# Side-chain swaps in a nanobody against peroxisomal membrane protein 11A-like

The target was peroxisomal membrane protein 11A-like from Asteroidea.

Target sequence: MSQHQQTLLRNFIKFTSYTEGRDKLYRVTQYASRFLLWYYTNYGGPKNTVQTVQNLESAVTTSRKLFRMFRSAEFAQKAMDMLALTDDVQRLLTVIGYSGKALWLLVDHLIWFGKTDIYSVDTKKWSQRSAWCWLIALVSLTLNDLRKIQLLARRAADMQRAGTIKSMQGAELQRDIQKAHLQLIIDASDLLIPLSVLGYVSKGWGALGGVVSSVVAIHVVWNKNVHGQ

Starting nanobody, numbered sequentially along the chain: QVQLVESGGGLVQPGGSLRLSCAASGITSNDYRMGWYRQAPGKQRELVARSNSGGKTVYADSVKGRFTISRDNDKSTVYLQMNSLKPEDTAVYYCNIEEFYDDPHEVDESWGQGTQVTVSS

Every structure and binding effect described here was predicted by computation, not measured.

## Candidate 1: T28->L

T28->L ranked about level with the starting design. In CDR1, threonine had rested against target L37, whereas leucine lay against target T41 and made a backbone hydrogen bond to target Q54. Small losses at binder N30 and H105 may have offset these gains. The start remained the running best.

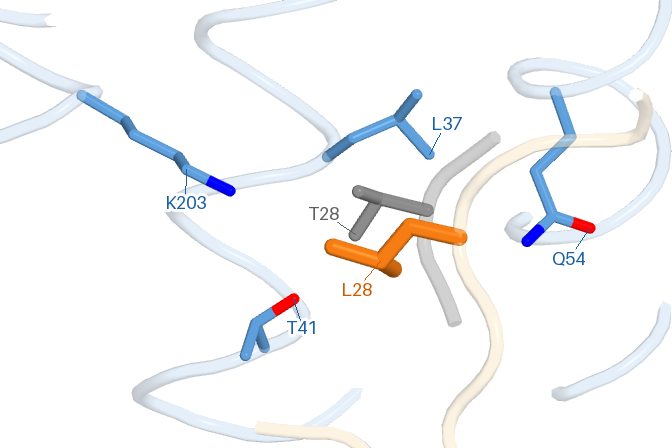
T28->L near target L37, T41 and Q54, with the old side chain gray, the new one orange and target residues blue. In every panel, a dashed line is a polar contact in that particular model; the text follows the consensus of the predictions, so the two can differ.

## Candidate 2: R33->Y + N52->Y + V107->Q

R33->Y + N52->Y + V107->Q came out far behind in the prediction, with no reliable pose. Binder R33 had formed a salt bridge with target D117, binder N52 had hydrogen-bonded to the backbone of target T116, and binder V107 had packed against target T123, K124 and S127. With all three changed together, no single swap could be blamed.

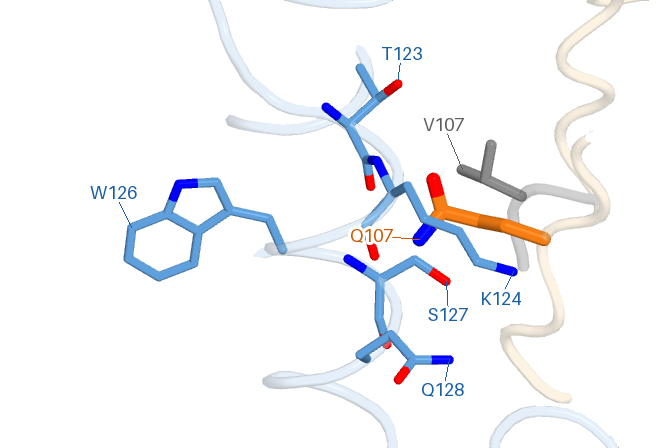
V107->Q laid onto the earlier pose, beside target T123, K124 and S127.

## Candidate 3: Y101->F

Y101->F was computed to be roughly neutral and was not kept. Either ring lay against target R34, suggesting that this CDR3 contact did not need the tyrosine hydroxyl. Binder D31 and N52 lost contacts at no evident cost.

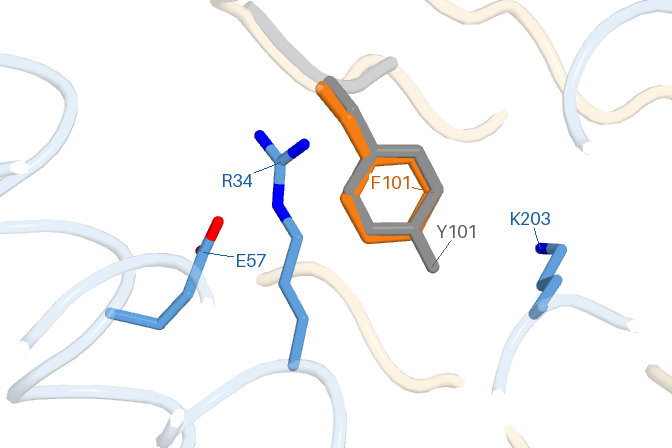
Y101->F with target R34, E57 and K203.

## Candidate 4: N52->Y

On its own, N52->Y ranked worse than the running best and left the pose uncertain. The small CDR2 amide had hydrogen-bonded to the backbone of target T116, and a bulky ring probably could not reproduce that close approach.

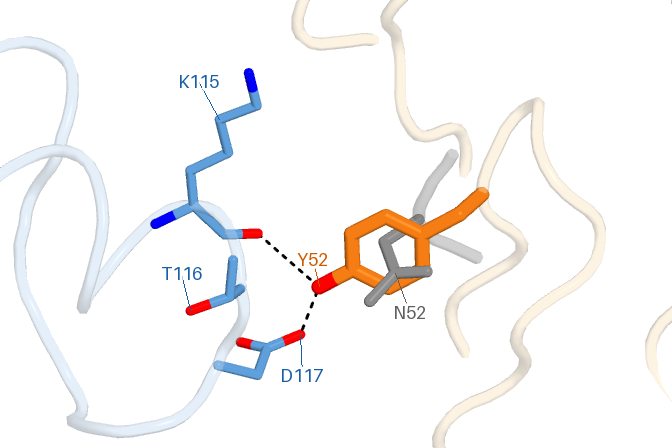
N52->Y beside target K115, T116 and D117.

## Candidate 5: F100->N

F100->N was computed to be strongly unfavorable, and the binder could not be placed with confidence. The CDR3 phenylalanine had packed against target K115 and T123. Lysine and threonine both offer nonpolar carbon surface, which a short, polar asparagine would presumably cover poorly.

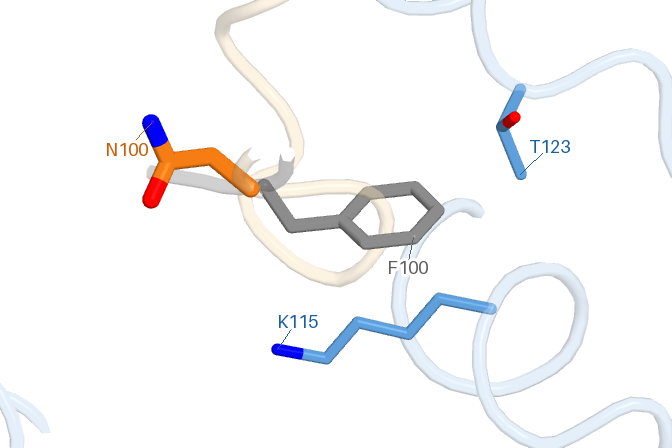
F100->N overlaid on the earlier pose, with target K115 and T123.

## Candidate 6: T28->I + K56->R + P104->D

The combination T28->I + K56->R + P104->D ranked far worse and yielded no dependable pose. Binder T28 had touched target L37, and binder K56 had engaged target D117. Binder P104 had sat among target Y31, W134, I193 and V197. Burying a carboxylate in that hydrophobic pocket was a plausible cause, although the swap was not tested alone.

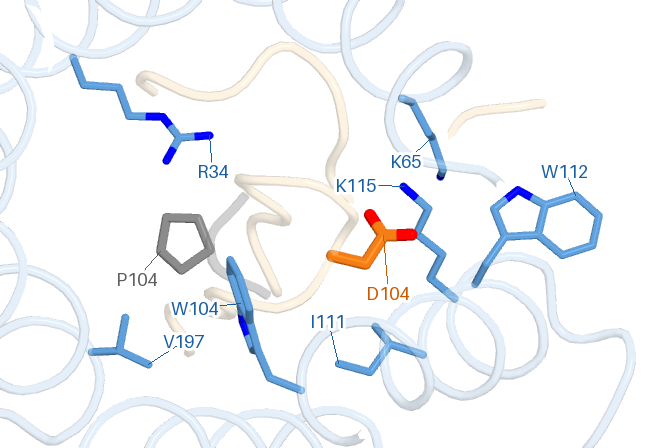
P104->D laid onto the earlier pose, near target R34, W104, I111 and V197.

## Candidate 7: S29->F

S29->F came out behind in the prediction, without a trustworthy pose. The CDR1 serine had only grazed target Q54, so lost contacts did not explain the result. A large ring may have disturbed the loop's shape.

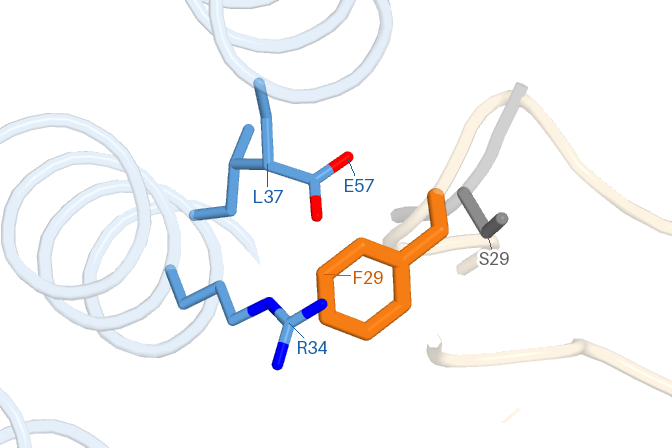
S29->F with target R34, L37 and E57.

## Candidate 8: T28->L + P104->L + H105->L

T28->L + P104->L + H105->L was computed to be highly unfavorable, and its placement was unresolved. Since T28->L alone had been neutral, suspicion fell on the CDR3 pair. Leucine might have fitted the proline's pocket badly, and it could not replace the side-chain hydrogen bonds from binder H105 to target W104 and D108.

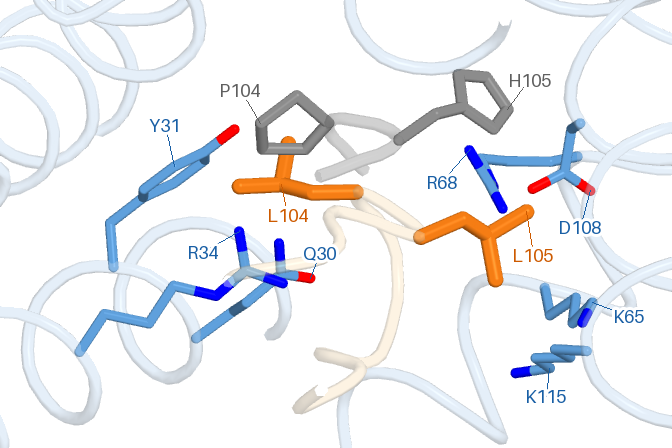
H105->L and P104->L overlaid on the earlier pose, with target Y31, R34, R68 and D108.

## Candidate 9: P104->V

P104->V ranked far better and became the running best. Valine kept the proline's contacts with target Y31, W134, I193 and V197 and also reached target R34. Nearby, binder D102 no longer sat close to the like-charged target D108, and both binder D102 and D103 gained backbone hydrogen bonds to target R68. A compact hydrophobic side chain probably suited the pocket, while removing proline's backbone constraint may have let the loop settle.

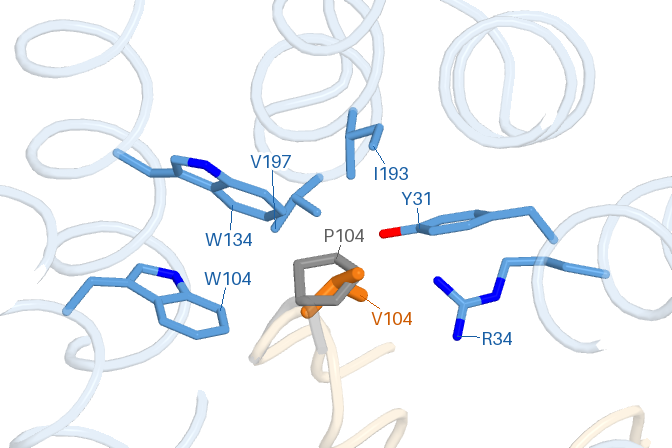
P104->V among target Y31, W134, I193 and V197.

## Candidate 10: D103->Q

D103->Q came out far behind the running best in the prediction, with no convincing pose. This CDR3 aspartate had hydrogen-bonded to target Q30 and formed salt bridges with target R34 and R64, despite lying near the acidic target E57. In this version of the loop, those bridges may have been too valuable to give up for a neutral amide.

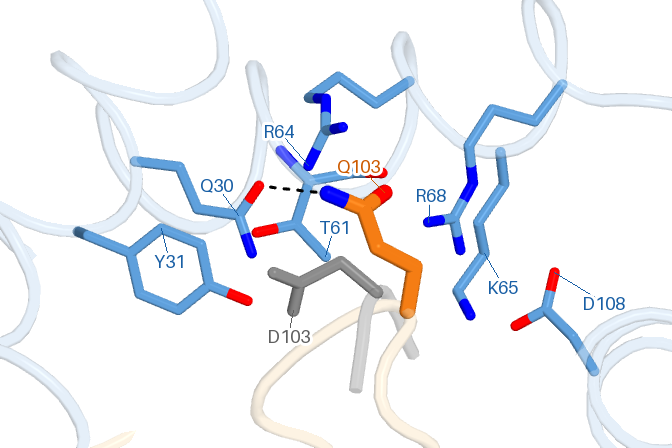
D103->Q near target Q30, R64 and R68.

## Candidate 11: T28->S + Y101->W + H105->N

T28->S + Y101->W + H105->N was computed to be favorable, and all three swaps entered the running best. Binder T28 had by then only brushed the target, whereas serine hydrogen-bonded to target T41 and, through the backbone, to target Q54. The larger ring of binder W101 extended from target R34 onto L37 and E57.

Binder N105 kept the histidine's packing against target W104, D108 and I111 and its bonds to target W104 and S127, but lost those to target D108 and S130. The gain could not be assigned to any one swap.

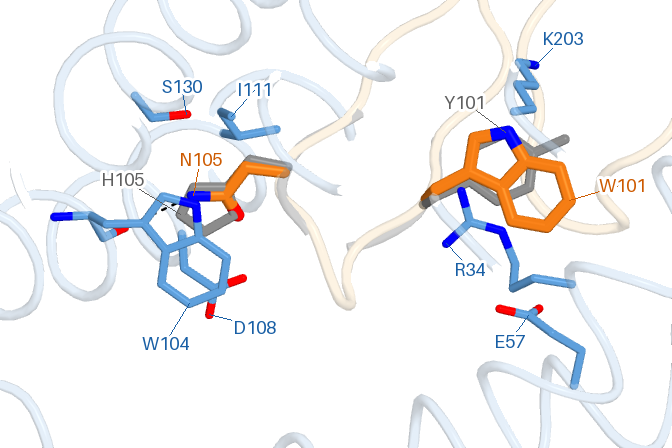
H105->N and Y101->W with target R34, E57, W104, D108 and I111.

## Candidate 12: N30->S

N30->S left the ranking essentially unchanged and was not carried forward. The CDR1 asparagine had hydrogen-bonded to target Q54, N55 and S58, while serine made only glancing contact. Those bonds apparently added little, perhaps because water can satisfy such polar groups equally well.

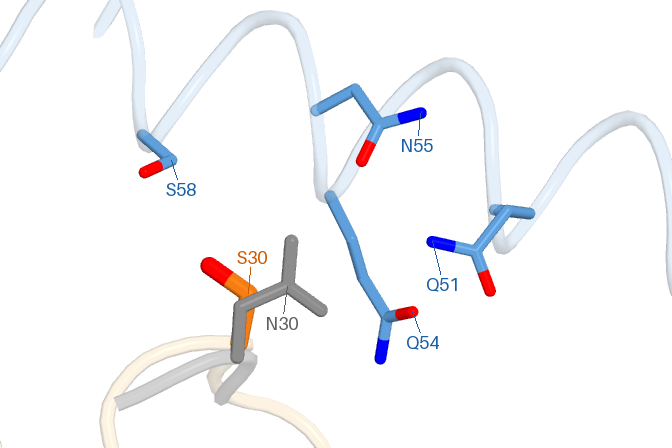
N30->S beside target Q54, N55 and S58.

## Candidate 13: N105->Q

N105->Q ranked much worse, and no reliable pose emerged. Asparagine had hydrogen-bonded to the backbone of target W104 while nestling against target D108 and I111. Because the larger histidine had also fitted here, size alone was an unlikely explanation. The extra methylene may instead have misplaced the amide.

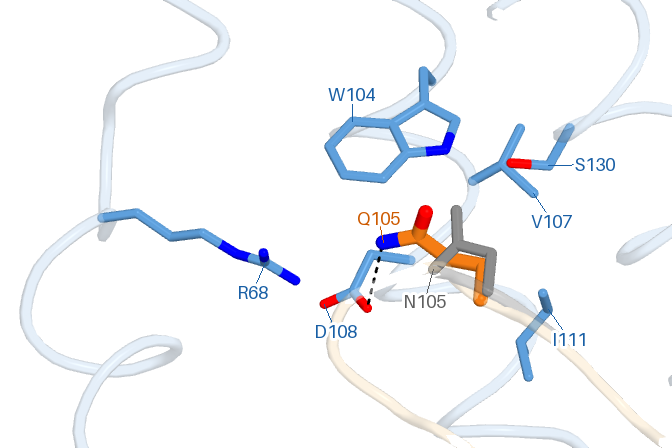
N105->Q among target W104, D108 and I111.

## Candidate 14: R33->W

R33->W was computed to be very unfavorable. The CDR1 arginine had bonded to the backbone of target G114 and paired with target D117, but tryptophan found no stable contact. Binder R50 also lost its salt bridge to target D117, and binder S28 its bond to target T41. A new bridge from binder K56 to target D117 apparently could not compensate.

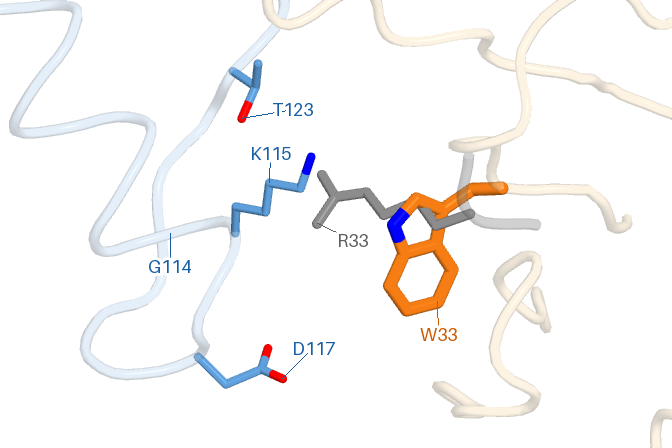
R33->W near target G114, K115 and D117.

## Candidate 15: D103->Q

Applied to the updated running best, D103->Q came out ahead in the prediction and was kept. Here the aspartate had retained its salt bridge to target R34 but no longer bridged to target R64, and it still lay near target E57. Glutamine removed that like-charge pairing while preserving the packing on target Q30 and the backbone bond to target R68. Binder F100 also gained contact with target I111. The reversal from candidate 10 suggests that the charge mattered less once the surrounding residues had changed.

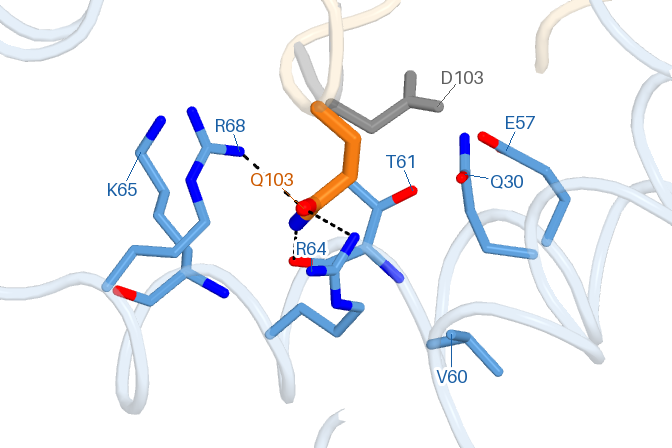
D103->Q with target Q30, E57, R64 and R68.

## The resulting design

Candidate 15 was the overall best, carrying T28->S + Y101->W + D103->Q + P104->V + H105->N. It ranked far better than the start, with a confidently predicted interface.

Final sequence: QVQLVESGGGLVQPGGSLRLSCAASGISSNDYRMGWYRQAPGKQRELVARSNSGGKTVYADSVKGRFTISRDNDKSTVYLQMNSLKPEDTAVYYCNIEEFWDQVNEVDESWGQGTQVTVSS

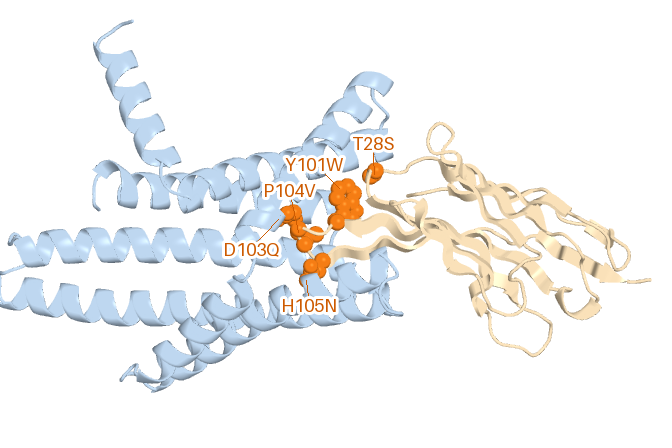
The whole final complex, with the target pale blue, the binder pale orange and side chains that differ from the start as orange spheres.

## What this target wants from a binder

The predictions favored an interface centered on CDR3. Binder position 104 did best with a compact hydrophobic residue, valine, against target Y31, W134, I193 and V197. Position 100 favored phenylalanine over target I111, K115 and T123. Position 105 accommodated asparagine or histidine beside target W104, and position 101 accepted each aromatic ring tried against target R34. Glutamine at binder 103 helped only after the swaps at 28, 101 and 105.

Around target G114 to D117, the predictions favored arginine at binder 33 and asparagine at binder 52. Binder E106 and D108 paired with target K203 in the final model, though neither was varied. Binder positions 28 and 30 appeared more forgiving.

The predictions argued against large aromatics at binder 29, 33 and 52, asparagine at 100 and glutamine at 105. Aspartate or leucine at 104 and leucine at 105 were suspect too, but were seen only in combination with other swaps.